Engineer: The target is a bacterial coenzyme Q-binding protein COQ10 START domain-containing protein.

Target sequence: MSAFTAATTITAEPAQVYNFVADLAAWPAVVDHFVADYRLARANPVGRGAAARFQVRSPVGKPYVELDVYSAERPRELLLRIRYGRVGRNRAVCELRFVAESTGVTRVELLLETYPATRFDRLRDALCSLWLRRRVAAALERLRMVFEEPPAEPLRRATVAGLEPDKGPRFGAHAGADPALGTRWAGERLRARGARAASATVPRSQRVDG

Starting minibinder: DEDFERALREFRRAARRLARALGMPVDEAVRRLIDGGLDGEPPEVLRAMVLVDIFADLVTELLQERERRQ

Predicted structure:
Amino acid sequence: MSAFTAATTITAEPAQVYNFVADLAAWPAVVDHFVADYRLARANPVGRGAAARFQVRSPVGKPYVELDVYSAERPRELLLRIRYGRVGRNRAVCELRFVAESTGVTRVELLLETYPATRFDRLRDALCSLWLRRRVAAALERLRMVFEEPPAEPLRRATVAGLEPDKGPRFGAHAGADPALGTRWAGERLRARGARAASATVPRSQRVDG
Amino acid sequence: DEDFERALREFRRAARRLARALGMPVDEAVRRLIDGGLDGEPPEVLRAMVLVDIFADLVTELLQERERRQ
Repeated sequence: MSAFTAATTITAEPAQVYNFVADLAAWPAVVDHFVADYRLARANPVGRGAAARFQVRSPVGKPYVELDVYSAERPRELLLRIRYGRVGRNRAVCELRFVAESTGVTRVELLLETYPATRFDRLRDALCSLWLRRRVAAALERLRMVFEEPPAEPLRRATVAGLEPDKGPRFGAHAGADPALGTRWAGERLRARGARAASATVPRSQRVDG
Repeated sequence: DEDFERALREFRRAARRLARALGMPVDEAVRRLIDGGLDGEPPEVLRAMVLVDIFADLVTELLQERERRQ
């Protein structure tokens, strides 16, 4: 397990900042310095079960990452599940808190905890941890700039097909890729399979009512 | 098969963490998570709940892969 935190302070109300971050379609402008091929895995980009898939352009490769909203406590907290690594065995949890510091000022606090599946993945995470921490800190800085130094042009949104085309080039989204099934069925399976896995994996001698 | 055993250990660890945070037996804590979902629990409970969910999903995936390949 590897963990780090990052924070920024933004001149905006907590609900405004929360609404932006909770909308997974809005993320590309904030994360495109280290994320490629960002697309929604589910058409609804907001709320519990909203999901996205993307590549991380790391120093040691471009692994795919899947992310979904586990808990969305507007306007104070967003809790995200992440799966990454080869065959998607690595897991991570990202917690975002939106704390009112004063009227019109929000502190955004991010905690990322990773759970690599193998010792080589643990080593890889350790070697990339400073790099990733710097990229996440830069993402929070980009988030601050969205509110404090807003761009002249509208931010591009992600869809299940990829990024919306901008007004110049007519290409943005890639029609051939659709990872939505993976993230959607994972969430549905988790609720249904959590009961089965918990029952199957808890030894009967540990059941309290017996 | 090492991947499955590791995932199972992580699931059990998360389930015990959740049980401790809720002050109840492991079976009941996991059942409550499945039945009740998330409804404003304290942060330490929410973090334990998400860990139980992610490792339950991983265990389920690995179990299904083993069964399909036989």

Analyst: All structures and outcomes here are computed by comparing predicted complexes, and none is measured.

Engineer: What does R6K do in the binder's first helix?

Analyst: It is predicted to be neutral. The edit keeps the positive charge, and the binder has no reliable placement with either side chain, so there are no contacts to interpret. The starting design remains the current lead.

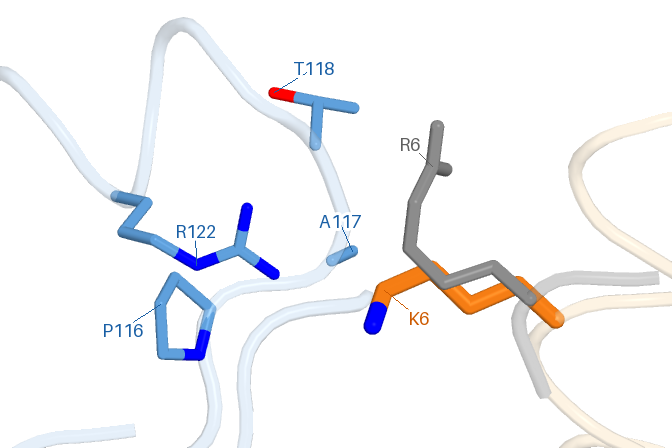
R6K near target Pro116, Ala117, Thr118 and Arg122, with the old side chain gray, the new one orange and target residues blue. Dashes in these pictures mark polar contacts in a single prediction; the text follows the consensus of the predictions, so the two can differ.

Engineer: How about L8F in the first helix, L38E in a loop and E61K in the third helix?

Analyst: Together they are predicted to be harmful, so they are dropped. They enlarge a hydrophobic residue, give another a charge and reverse a charge. With the pose still uncertain, I cannot say which matters.

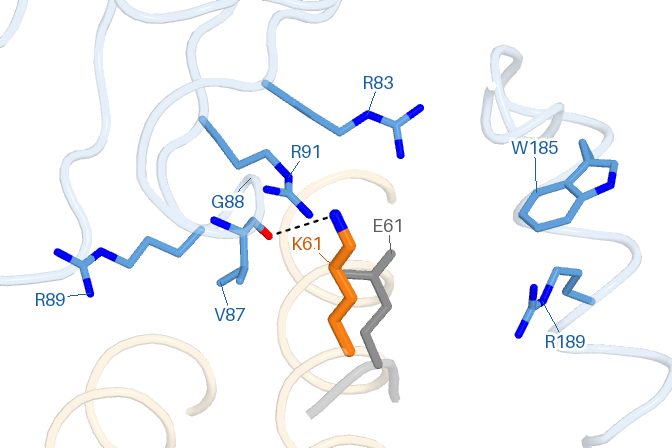
E61K with nearby target residues including Arg83, Arg89 and Arg91.

Engineer: And P25M, in a binder loop?

Analyst: This is predicted to weaken binding, and Pro25 stays. Proline restricts the backbone, so methionine might loosen the loop, but neither version docks reliably enough for contacts to explain the result.

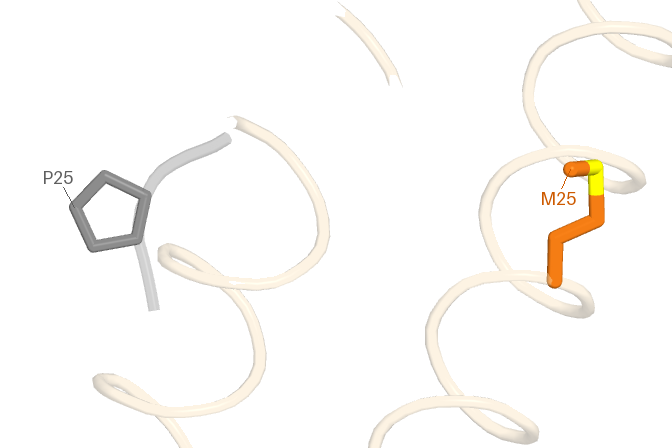
P25M, with the old binder overlaid on the new pose and no target residue close enough to draw.

Engineer: What happens with V50A in the third helix?

Analyst: V50A is predicted to be beneficial and becomes the current lead. A defined pose emerges, with binder Ala50 resting against target Tyr70 and Arg81, both on strands. Alanine is smaller than valine and better suited to a helix, so it may let this helix lie closer to the sheet.

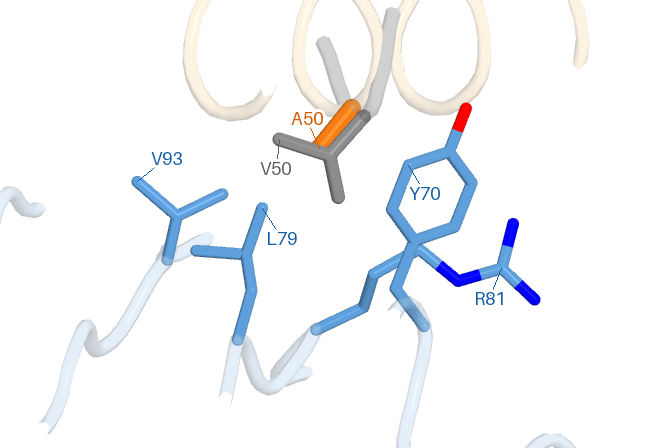
V50A with target Tyr70, Leu79, Arg81 and Val93.

Engineer: Further along that helix, what about L58E?

Analyst: It is predicted to strengthen binding and is carried forward. Binder Leu58 lies against target Arg89 and Arg91, whereas glutamate forms a salt bridge with Arg91. A polar side chain plausibly suits this charged patch better.

The pose also moves. Binder Arg6 switches its hydrogen bond from the backbone of target Ala117 to that of Tyr115 and leaves the like-charged Arg122. The backbone of binder Met49 gains a hydrogen bond to target Tyr70, while binder Glu65 loses its salt bridge to target Arg89.

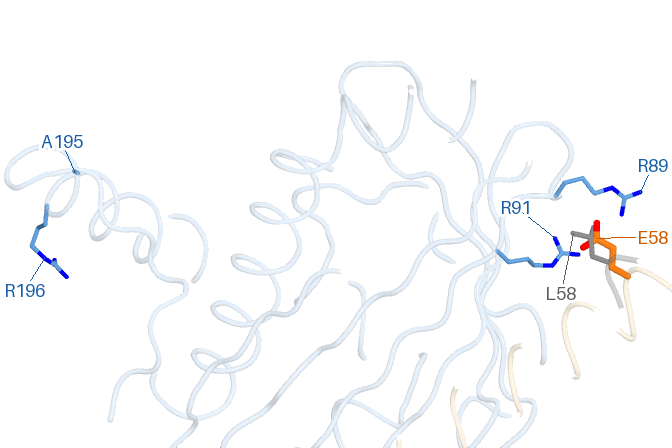
L58E with nearby target residues including Arg89 and Arg91.

Engineer: Next are V26P in the second helix and D53E, F55L and E58Q in the third.

Analyst: The set is predicted to be helpful, giving a new current lead. Binder Glu53 keeps aspartate's hydrogen bond and packing with target Tyr70 and adds a salt bridge to Arg81, probably through its longer reach. Binder Phe55 touches target Arg91, but Leu55 meets Tyr115 instead. Binder Gln58 trades the Arg91 salt bridge for hydrogen bonds to the backbone of target Arg89 and Tyr115, and touches Ala117. Its amide can donate hydrogen bonds, which glutamate's carboxylate cannot. Position 26 has no lasting contact either way.

As the binder repositions, its Asp3 engages target Thr118 and the Arg119 backbone. Binder Arg6 leaves target Tyr115 and Ala117 to return near Arg122, and binder Arg17 loses a hydrogen bond to Tyr115. No single edit can take the credit.

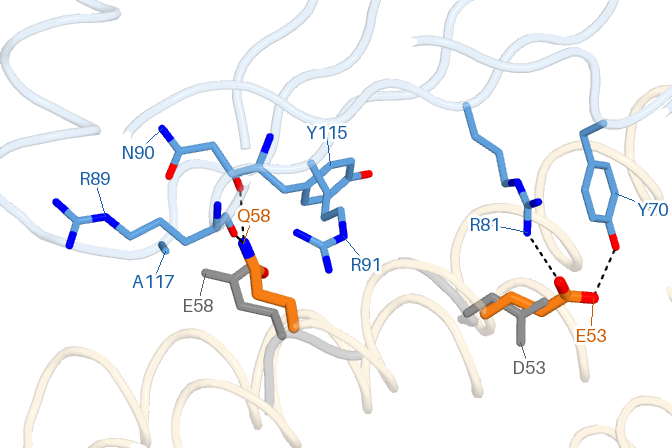
E58Q and D53E, with the old binder overlaid on the new pose, near target residues including Tyr70, Arg81, Arg89, Arg91 and Tyr115.

Engineer: What do L33V and I34L in the second helix do with M49K in the third?

Analyst: They are predicted to strengthen binding, and all three join the current lead. Binder Met49 only grazes target Tyr70, while lysine lies against it and hydrogen-bonds to it, despite the positive target Arg48 nearby. Val33 gives up the faint contact binder Leu33 has with Tyr70, and position 34 stays off the target. Lysine offers the most visible explanation, but the pose shifts and the edits are not separated.

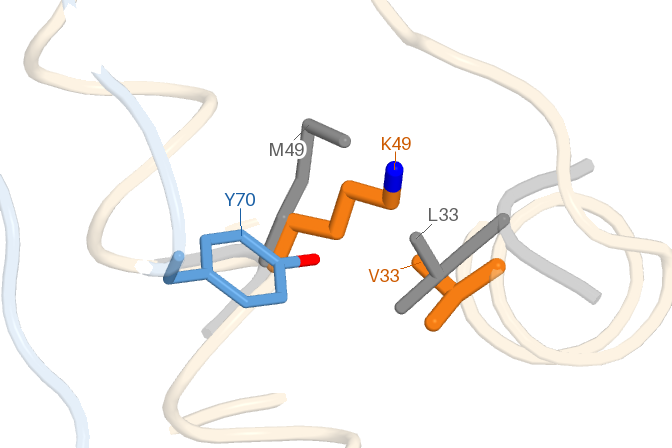
M49K and L33V with target Tyr70.

Engineer: Now D35E, E61D and Q64E?

Analyst: Their predicted effect is neutral, and they are not kept. Binder positions 35 and 64 make no persistent contact before or after. Binder Glu61 bridges to target Arg83 and Arg91, while the shorter aspartate reaches only Arg91. New contacts may compensate: binder Asp57 pairs with Arg91, and binder Arg47 packs against target Glu95.

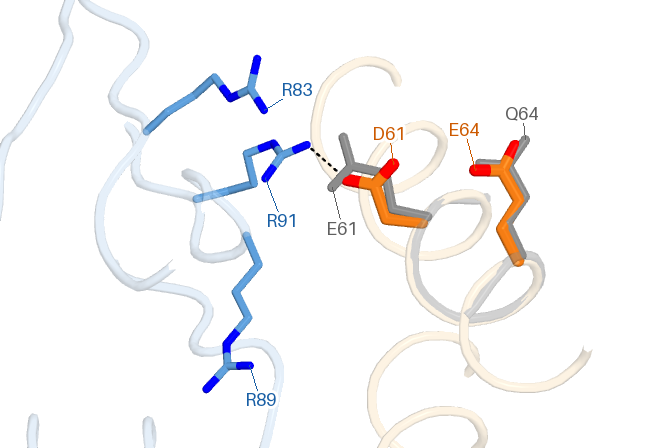
E61D and Q64E with target Arg83, Arg89 and Arg91.

Engineer: What about R6Y, E10L, E53R and L62Y?

Analyst: This variant is predicted to be strongly deleterious and is discarded. The binder no longer has a dependable pose. In the current lead, binder Arg6 lies against target Arg122, binder Glu10 hydrogen-bonds to the target's Met1 backbone and touches Tyr115, and binder Leu62 brushes target Ala117. Leucine cannot make that hydrogen bond. E53R also puts a positive charge where glutamate engages target Tyr70 and Arg81. Repulsion from Arg81 is plausible, though any of the edits could contribute.

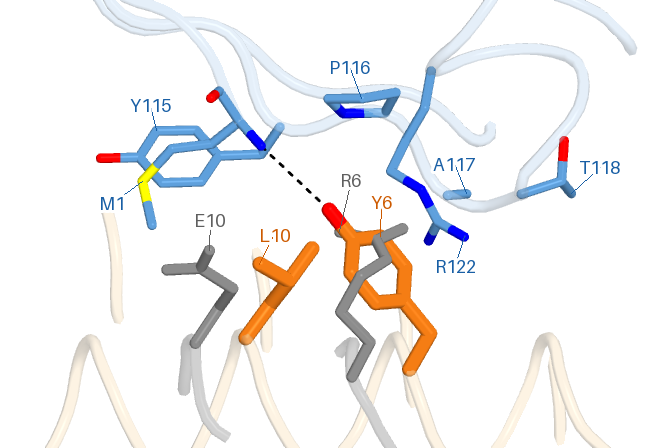
R6Y and E10L near target residues including Met1, Tyr115 and Arg122.

Engineer: And L46Q in the third helix?

Analyst: It is predicted to be harmless but brings no gain, so leucine stays. Binder Leu46 skims target Tyr70, Ser71 and Leu79, and glutamine settles against Ser71. This lightly engaged position seems to accept either polarity.

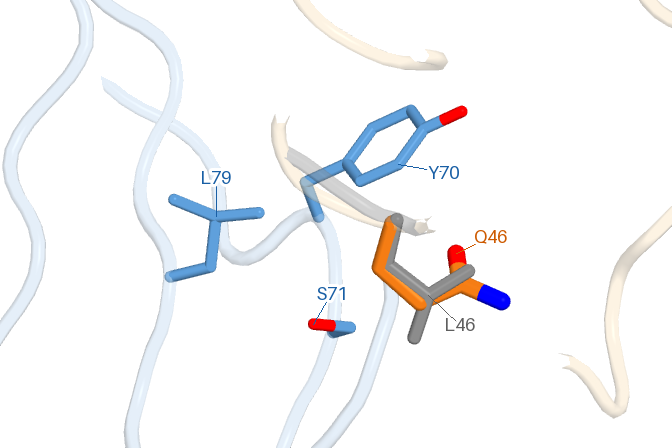
L46Q with target Tyr70, Ser71 and Leu79, the old binder overlaid on the new pose.

Engineer: Suppose L46Q comes with D39E and E61D.

Analyst: Predicted binding is essentially unchanged, as is the current lead. The binder's loop residue 39 pairs with target Arg48 as either acid. In a shifted pose, Gln46 makes the same faint contacts as leucine, and Asp61 again holds target Arg91 without Arg83. Charge may matter more than length at 39 and 61.

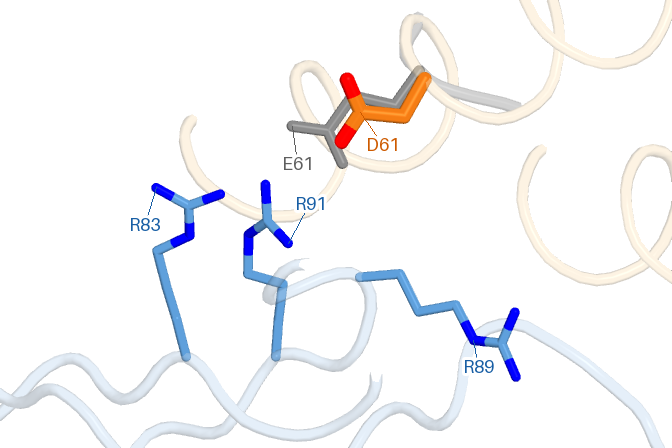
E61D with target Arg83, Arg89 and Arg91.

Engineer: What does L51F do in the third helix?

Analyst: It is predicted to weaken binding sharply, so it is left out. Binder Leu51 nestles against target Val93 and Tyr115. Phenylalanine touches both and also Glu113, but the binder moves. Its Glu10 loses the hydrogen bond to target Met1 and its Pro43 leaves target Glu77, although its Asp57 gains a salt bridge to Arg91. I infer that the ring fits poorly and displaces the binder at the expense of distant contacts.

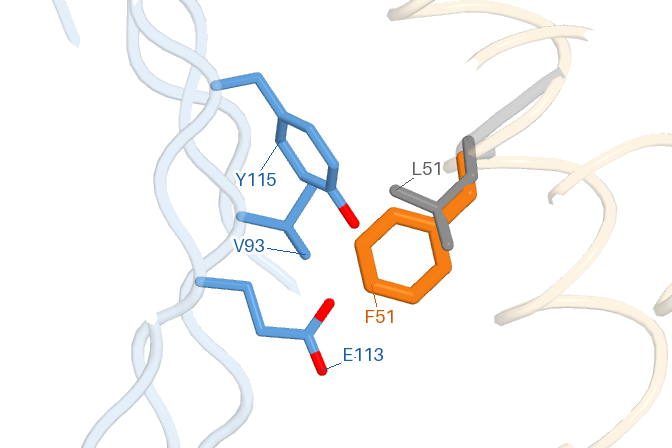
L51F with target Val93, Glu113 and Tyr115, the old binder overlaid on the new pose.

Engineer: How does R6F fare alone?

Analyst: The edit is predicted to be deleterious, and Arg6 is retained. Phenylalanine keeps the contact with target Arg122 and removes the like-charge pairing. Binder Glu2 gains a salt bridge to target Arg119, and binder Arg47 packs against target Glu95. However, binder Glu10 loses its hydrogen bond to target Met1. That loss may matter, but these mixed changes do not clearly explain the outcome.

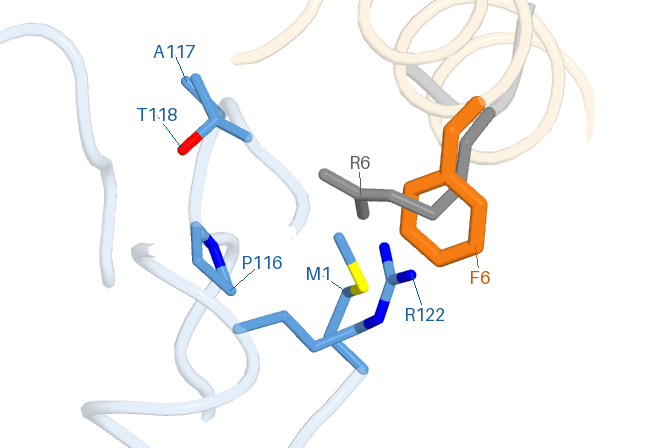
R6F near target residues including Met1 and Arg122.

Engineer: And D27E in the second helix?

Analyst: That is predicted to be neutral and is not adopted. The pose shifts, but neither acid holds a contact with the target.

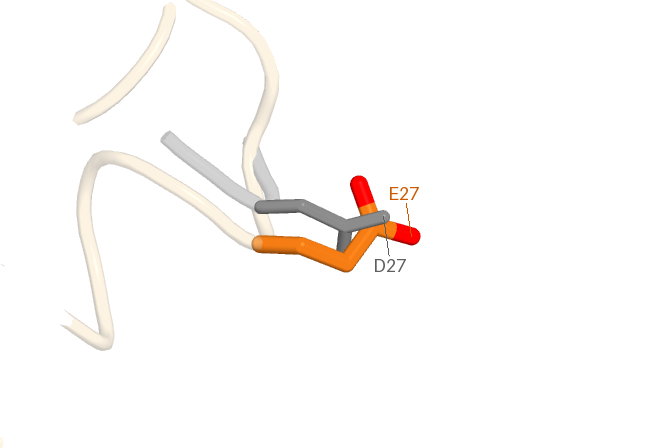
D27E, with no target residue close enough to draw.

Engineer: What about R17Y, D39S, R47A and L51A?

Analyst: The combination is predicted to be very harmful and is set aside. Binder Tyr17 loses arginine's slight contact with target Glu113, and Ser39 gives up the salt bridge to target Arg48. Binder Ala47 still touches target Leu79 but cannot pair with Glu95 as arginine does. Ala51 scarcely reaches target Val93 and Tyr115.

In the altered pose, binder Ile54 gains contact with target Ala92 and Tyr115, and binder Lys49 moves away from target Arg48. These apparently cannot offset the lost charge pairs and packing, whose separate costs are unknown.

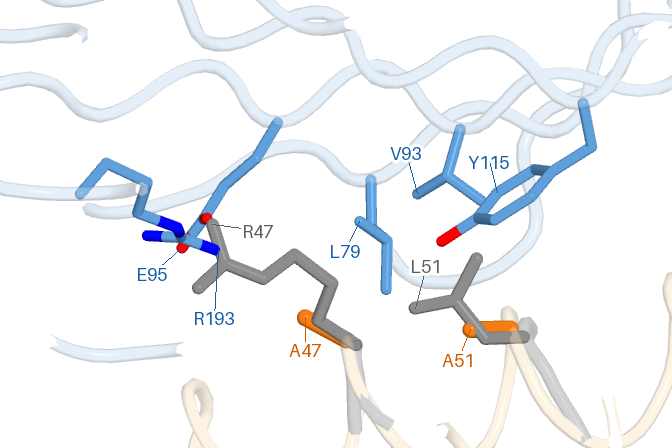
R47A and L51A, with the old binder overlaid on the new pose, near target residues including Leu79, Val93, Glu95 and Tyr115.

Engineer: Which design is best overall?

Analyst: The one carrying V26P, L33V, I34L, M49K, V50A, D53E, F55L and L58Q. It is predicted to bind far better than the start, with a confidently modelled interface.

Final sequence: DEDFERALREFRRAARRLARALGMPPDEAVRRVLDGGLDGEPPEVLRAKALVEILADQVTELLQERERRQ

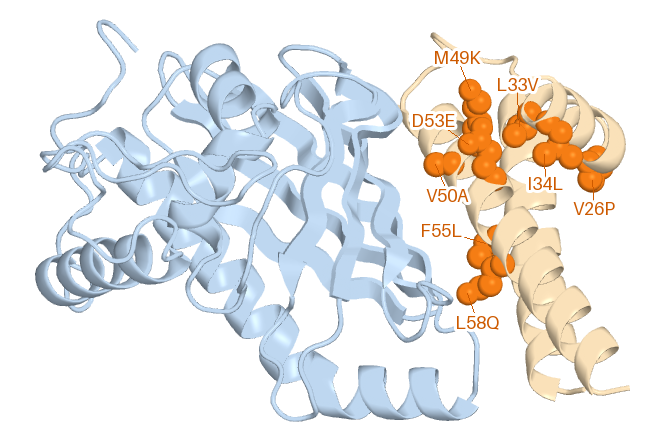
The final complex, with the target pale blue, the binder pale orange and side chains that differ from the start as orange spheres.

Engineer: What does this target want from a binder?

Analyst: The predictions favor a helix lying across its strands, with a small residue, Ala50, against target Tyr70 and a medium-sized aliphatic one, Leu51, against Val93 and Tyr115. Binder Ile54 adds packing with target Arg81 and Arg91, and Leu55 with Tyr115.

Around these, they favor polar partners, though most are not tested singly. Binder acids at 39, 53 and 61 meet target Arg48, Arg81 and the Arg83/Arg91 pair respectively, and binder Arg47 meets target Glu95. Binder Lys49 hydrogen-bonds to target Tyr70, while Asp3, Glu10 and Gln58 reach the target's backbone. Binder positions 27, 35, 46 and 64 appear to tolerate modest changes.

They disfavor phenylalanine at binder positions 51 and 6, and combinations that strip away charge pairs and packing or turn an arginine-facing acid positive.